The target is a DUF3791 domain-containing protein from Clostridium.

Target sequence: MTNKYSYKGQDITLDIIMKVEKIISIICEKTGETFEEVLKKFYKSNTYKALQNTESVLWAESSQYIVDELFREWESK

Starting nanobody, numbered sequentially along the chain: QVQLQESGGGLVQAGGSLRLSCAASGRVSSIRLVGWFRKAPGKEREFVAAILLKFDITYYADSVKGRFAFSRDNAKNTVYLQMNSLKPEDTAVYYCVAVAPRDGYDSSGNYEEYWGQGTQVTVSS

Co-folded model of the target and the binder:
Amino acid sequence: MTNKYSYKGQDITLDIIMKVEKIISIICEKTGETFEEVLKKFYKSNTYKALQNTESVLWAESSQYIVDELFREWESK
Amino acid sequence: QVQLQESGGGLVQAGGSLRLSCAASGRVSSIRLVGWFRKAPGKEREFVAAILLKFDITYYADSVKGRFAFSRDNAKNTVYLQMNSLKPEDTAVYYCVAVAPRDGYDSSGNYEEYWGQGTQVTVSS
């Protein structure tokens, strides 16, 4: 993922990677699924697509907030 | 409180290989991620690769995917970046970065980036 994760001239690639790790870890702790199982579902989610869109500023929200958004998304399907 | 020492840079002909090393010292058990960035003259520093150490999950920039690969030696607290099929456009100073909680506790949500001094990679045509 080359410099596609920038916000207002700042490279936030590492911040996004760390956010993803934390989000997946929280979900694994809650559901008992493996990291790989959760990561696979996460990559298909609209919440992940929004996280990749740095202008959404979702990457700045707490990991728990993003987890809650994911569960809402997954429950509505 | 993490210190990083890069090594393994040098001059190589196009098509050649180099292996970069990033040796960590200090509070090494707190490191969550190790990554590589590179800076070429006239360009902004760019992301090259990263590994999430706990899960062994790797990320690569599109320009290096399939040519660069991580490996590591946990006994030496060292991460390696194997760089194959090198091209002149890979010429840059390569910087290792480690991401760890500022005070060693993940619950704070505050991460610090610890950077190495850089190692020059030069690929001649």

All structures here are computed, and every effect on binding is a prediction drawn from them rather than a measurement.

Within the binder, the S108N change does not alter predicted affinity for the target. Neither serine nor asparagine makes a steady contact from this CDR3 position, and the starting sequence remains the best design so far.

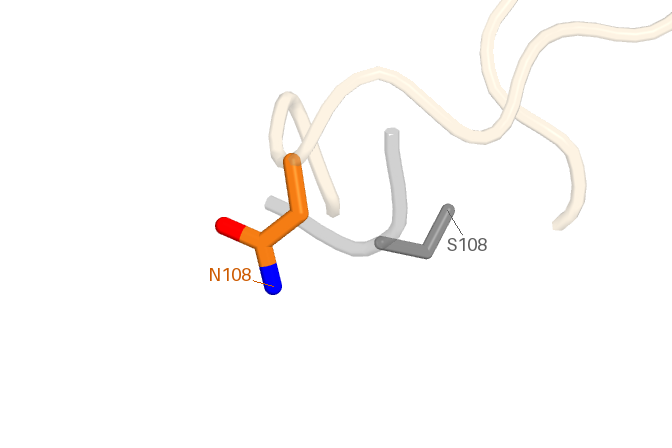
The binder's S108N change, with no target residue near enough to draw; close-ups show the old side chain in gray, the new in orange and target residues in blue. Throughout, dashed lines are the polar contacts of just the one model drawn; some don't hold up in repeat predictions, and the text doesn't count them.

Modelled engagement of the target by the K54R+V99A+S108N mutant intensifies. In CDR2, K54 had no steady partner, whereas R54 forms a salt bridge with the target's E21 and a hydrogen bond to its S25. In CDR3, A99 keeps the valine's contact with target M18, and N108 grazes target K19. The binder's R32 also pairs with E21. Arginine's broad, charged tip suits these neighboring acidic and polar groups and plausibly contributes, although the changes cannot be credited separately. All three are carried forward.

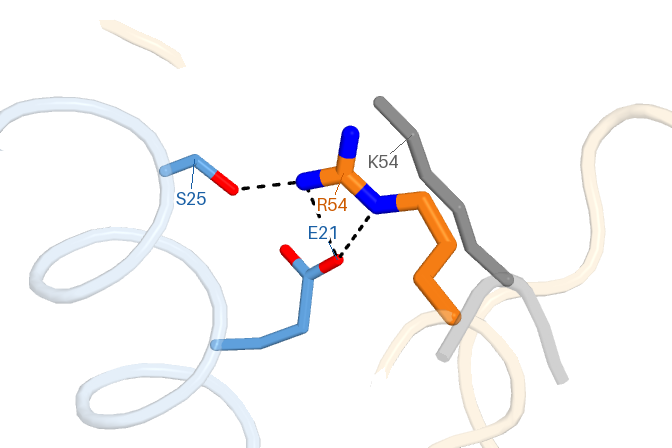
The binder's K54R change, with target residues E21 and S25.

Adding G104E is predicted to help binding. The glycine had no steady contact, while E104 makes a backbone hydrogen bond with target K22. Further along CDR3, S107 now bonds backbone to backbone with target S63 and Q64, and N108 makes a backbone hydrogen bond with K19. The binder's R32 loses its salt bridge, and its Y105 leaves K22. Since the new bonds involve backbone, replacing flexible glycine may act more by settling the loop than by adding charge. This mutant becomes the best design so far.

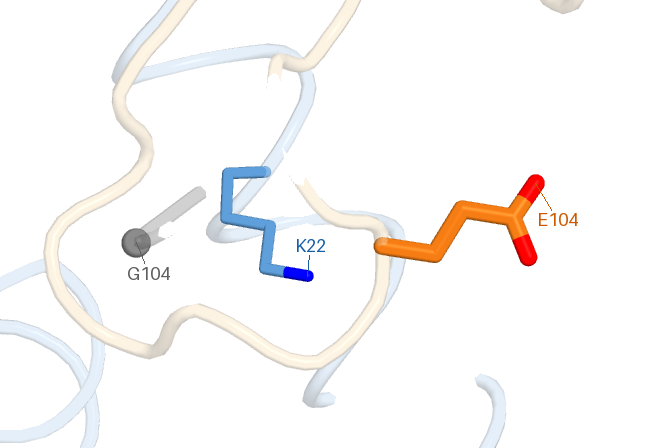
The binder's G104E change beside target K22, with the old binder laid onto the new pose.

In a word, the prediction for S107D is neutral. Aspartate keeps the serine's backbone pairing with target S63, and both hydrogen-bonds to and rests against Q64. A contact made largely through the main chain may depend little on the side chain. The serine stays.

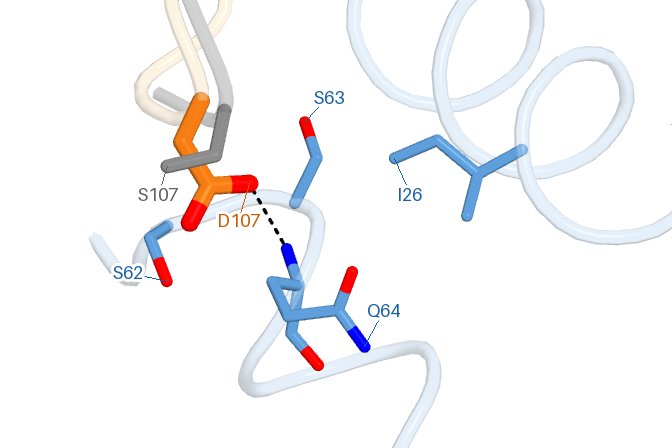
The binder's S107D change, with target residues I26, S62, S63 and Q64.

For the D103S+S107D+E112S mutant, the computed result is parity with the best design so far. D107 preserves the backbone bonds to target S63 and Q64, and CDR3 positions 103 and 112 have no steady contact before or after. The acids removed there appear dispensable, and none of the changes is kept.

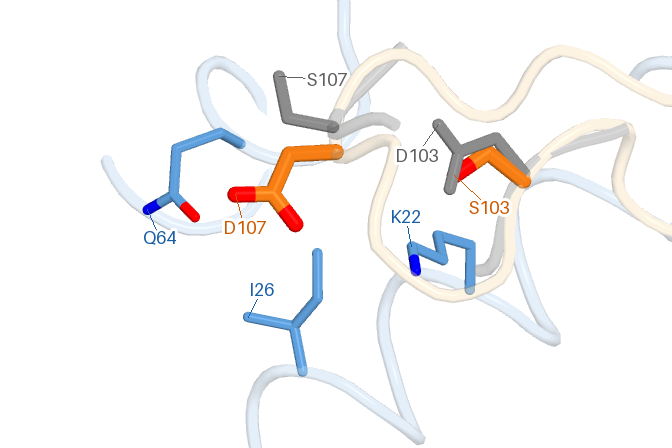
The binder's S107D and D103S changes, with target residues K22, I26 and Q64.

Put simply, D103S alone is expected to leave the binder holding the target about as before. Neither residue has a lasting partner, which fits the indifference to charge here. The change is not adopted.

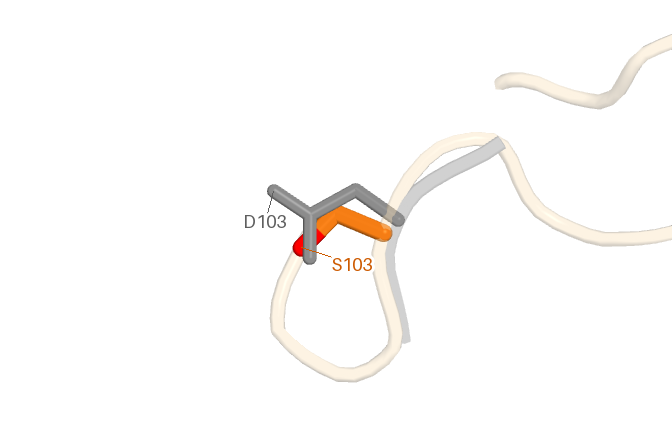
The binder's D103S change, with no target residue near enough to draw.

The F55K change in the binder greatly decreases its predicted affinity. The CDR2 phenylalanine lay against the target's E21, I24 and F35, but lysine retains only F35. The neighboring R54 also loses its bonds to E21 and S25. Although a positive charge might seem welcome near E21, this site apparently needs a broad nonpolar surface, which may also help position R54. F55 is retained.

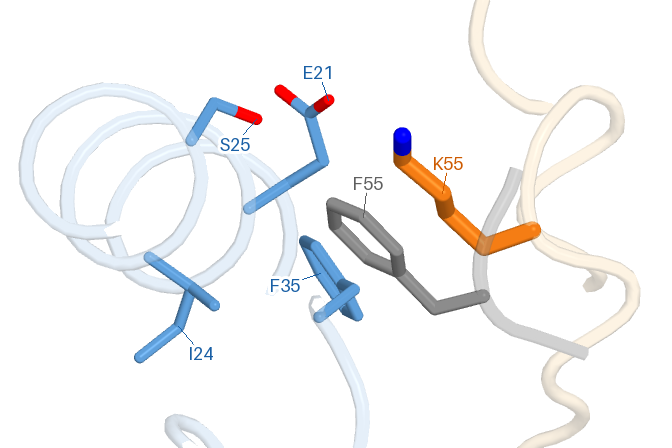
The binder's F55K change, with target residues E21, I24, S25 and F35.

Modelled engagement by the L52Y+D106G+G109T mutant wanes sharply. In CDR2, Y52 keeps the leucine's contacts with target I17 and E21, reaches F35 and hydrogen-bonds to the I17 backbone. In CDR3, D106 had only brushed target K22, and G109 had brushed K22 and S63; their replacements make no steady contact. The pose shifts, drawing the binder's R32 off M18 and E21 and its L33 off L14. The bulky tyrosine may force this movement, but the CDR3 changes could share the blame. The mutant is discarded.

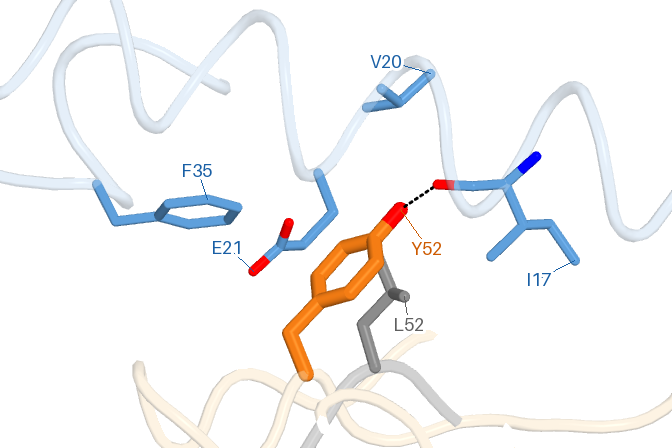
The binder's L52Y change, with target residues I17, V20, E21 and F35.

Evaluated alone, L52F is predicted to hurt binding severely. Phenylalanine still meets target I17 and E21, yet the binder's R32 loses M18 and E21, and its F55 loses E21. As with tyrosine, a ring here seems to disturb the packing of nearby residues, so the leucine stays.

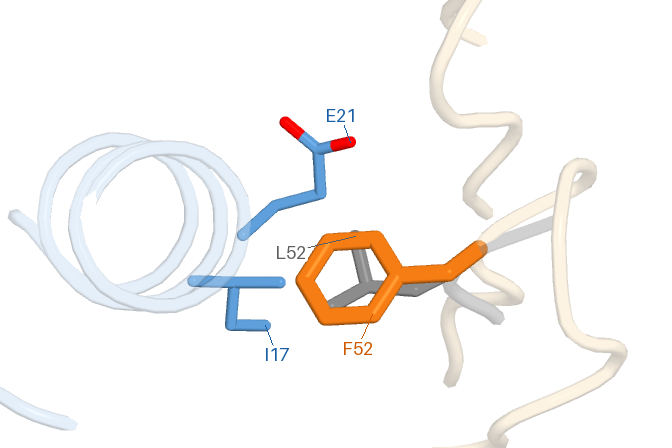
The binder's L52F change, with target residues I17 and E21.

Summed up in a word, the modelled outcome of Y59R is worse. This CDR2 tyrosine rested on target I17, whereas arginine lies against M1 and Y43 and hydrogen-bonds to Y43. A new salt bridge also joins the binder's E44 to target K4. These additions apparently do not repay the loss of aromatic cover over hydrophobic I17, and Y59 is kept.

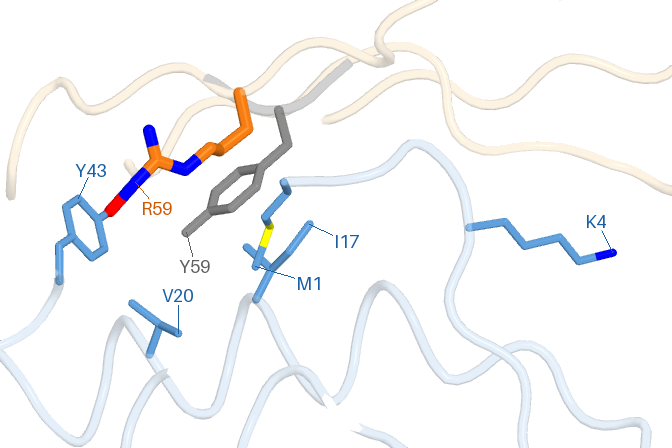
The binder's Y59R change, with target residues M1, K4, I17, V20 and Y43.

The V28T+S107D+E112S mutant comes out level with the best design so far in predicted binding. Position 28, in CDR1, and position 112 have no steady contact with either side chain. D107 keeps the backbone bond to target S63 and packs against Q64 in place of bonding to it, at no evident cost. Nothing is carried forward.

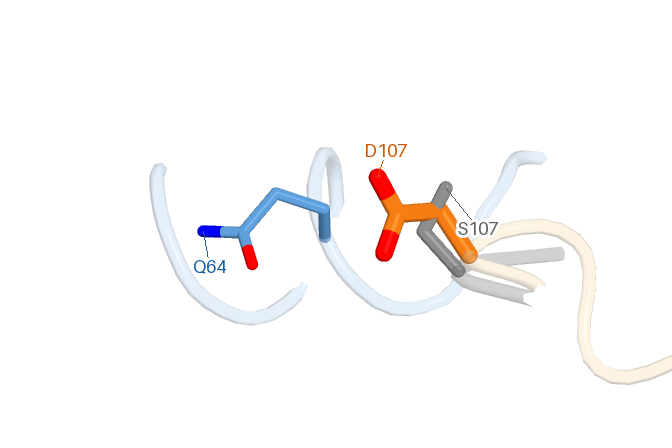
The binder's S107D change, with target residue Q64.

In plain terms, Y111M is expected to make the binder stick less tightly. The CDR3 tyrosine covered target L14, D15 and M18 and hydrogen-bonded to both the side chain and backbone of D15. Methionine touches only M18. The pose shifts, the binder's R32 and L33 leave M18, its E104 loses K22, and its E113 comes close to the like-charged D15. Tyrosine's combination of ring and hydroxyl probably anchors this region, and it is retained.

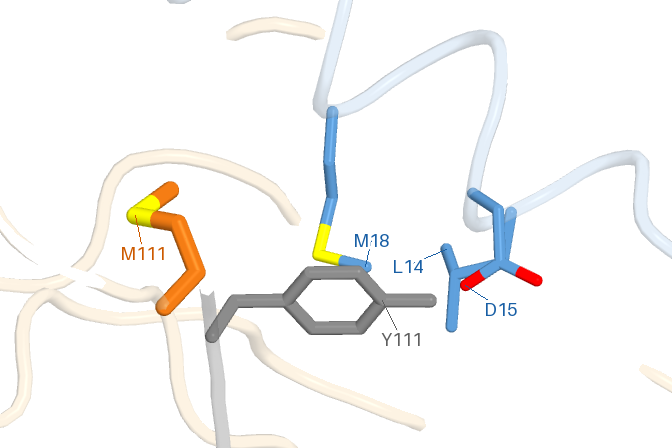
The binder's Y111M change, with target residues L14, D15 and M18.

Together, the I57T+D103S+S107D changes leave the binder's predicted affinity essentially unaltered. In CDR2, position 57 trades contact with target L39 for Y43, while the binder's F55 picks up L39. Position 103 remains uninvolved. D107 now has no steady contact, and R32 regains its salt bridge with target E21. Either these exchanges balance or the bonds at 107 matter little. The best design so far stands.

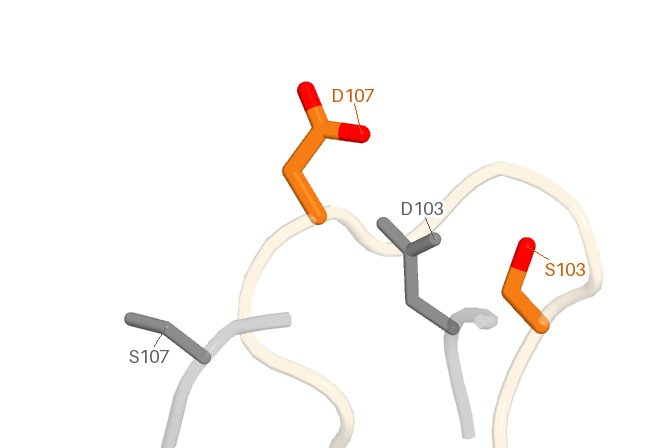
The binder's S107D and D103S changes, with the old binder laid onto the new pose and no target residue near enough to draw.

Predicted engagement by the L52V mutant weakens. The shorter valine still touches target E21 but no longer reaches I17, and the binder's L33 loses target L14. Set beside the aromatic replacements, this suggests that the site needs a particular size as well as nonpolar character. Leucine is kept.

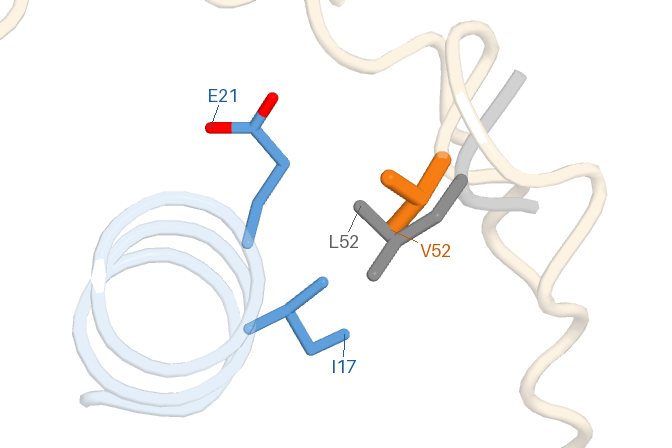
The binder's L52V change, with target residues I17 and E21.

The combination R54T+N108G+Y111F is computed to hurt binding badly. T54 contacts and hydrogen-bonds to target E21 but lacks the arginine's salt bridge and its bond to S25. G108 keeps the backbone bond with target K19 while losing contact with S62. F111 still covers target L14, D15 and M18, but the hydrogen bonds to D15 are gone. The missing polar interactions at 54 and 111 are likely causes, though no change is isolated. All three are dropped.

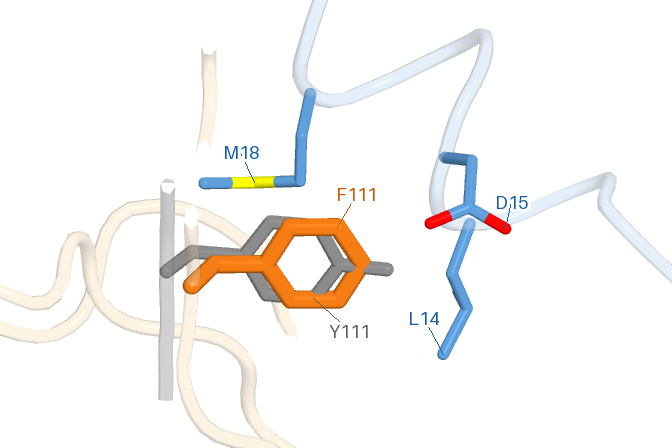
The binder's Y111F change, with target residues L14, D15 and M18.

The short verdict on L52S is much worse predicted binding. Serine hydrogen-bonds to target E21 but gives up the leucine's packing on I17 and E21, and the binder's L33 again loses target L14. A polar bond seems a poor substitute for filling this space, consistent with the milder loss for valine. The change is not kept.

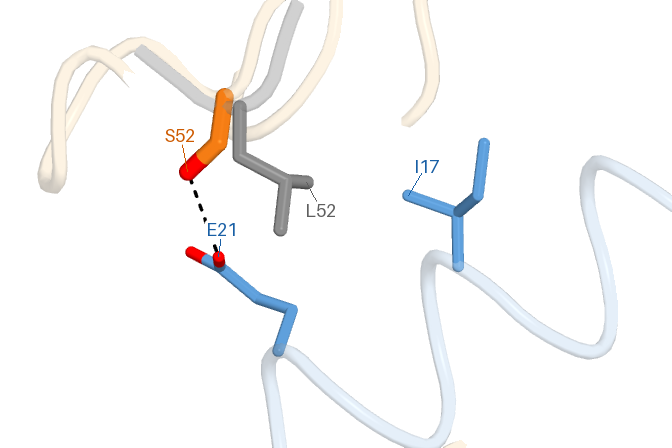
The binder's L52S change, with target residues I17 and E21.

The best design overall carries K54R+V99A+G104E+S108N. It is predicted to bind far better than the starting nanobody, with moderate confidence in the modelled interface.

Final sequence: QVQLQESGGGLVQAGGSLRLSCAASGRVSSIRLVGWFRKAPGKEREFVAAILLRFDITYYADSVKGRFAFSRDNAKNTVYLQMNSLKPEDTAVYYCVAAAPRDEYDSNGNYEEYWGQGTQVTVSS

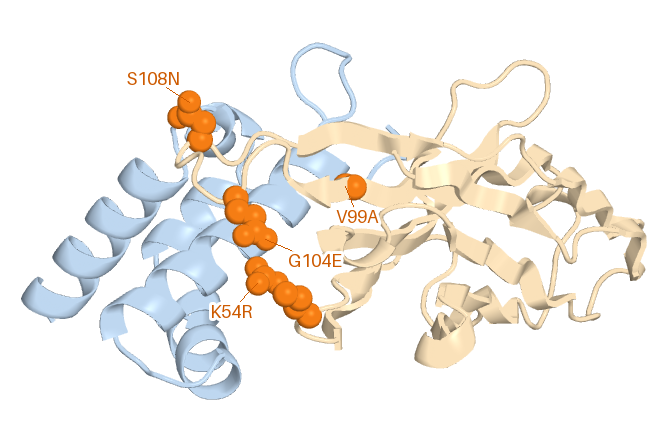
The final complex, with the target in pale blue, the binder in pale orange and the side chains that differ from the start as orange spheres.

The predictions favor a binder that covers the target's helical hydrophobic patch of L14, I17 and M18 and satisfies the polar groups around it. The binder's L33, F37, F47, V97 and A99 supply part of that cover, although their individual importance is untested. Position 52 prefers leucine, apparently large enough to reach target I17 without disturbing its neighbors. Position 55 favors phenylalanine against target I24 and F35, and position 59 tyrosine against I17. At 111, tyrosine offers both a ring for packing and hydrogen bonding to target D15.

Around this core, the models favor arginine at 54, facing target E21 and S25, with the caveat that it was only changed alongside other residues. They also favor glutamate over glycine at 104, where CDR3 makes backbone bonds with target K19 and K22. The replacements tried at binder positions 28, 57, 103, 107 and 112 make little predicted difference. The changes to avoid are aromatic or smaller residues at 52, the exchange of a ring for a long, flexible side chain at 55, 59 or 111, and probably the joint loss of polar contacts at 54 and 111.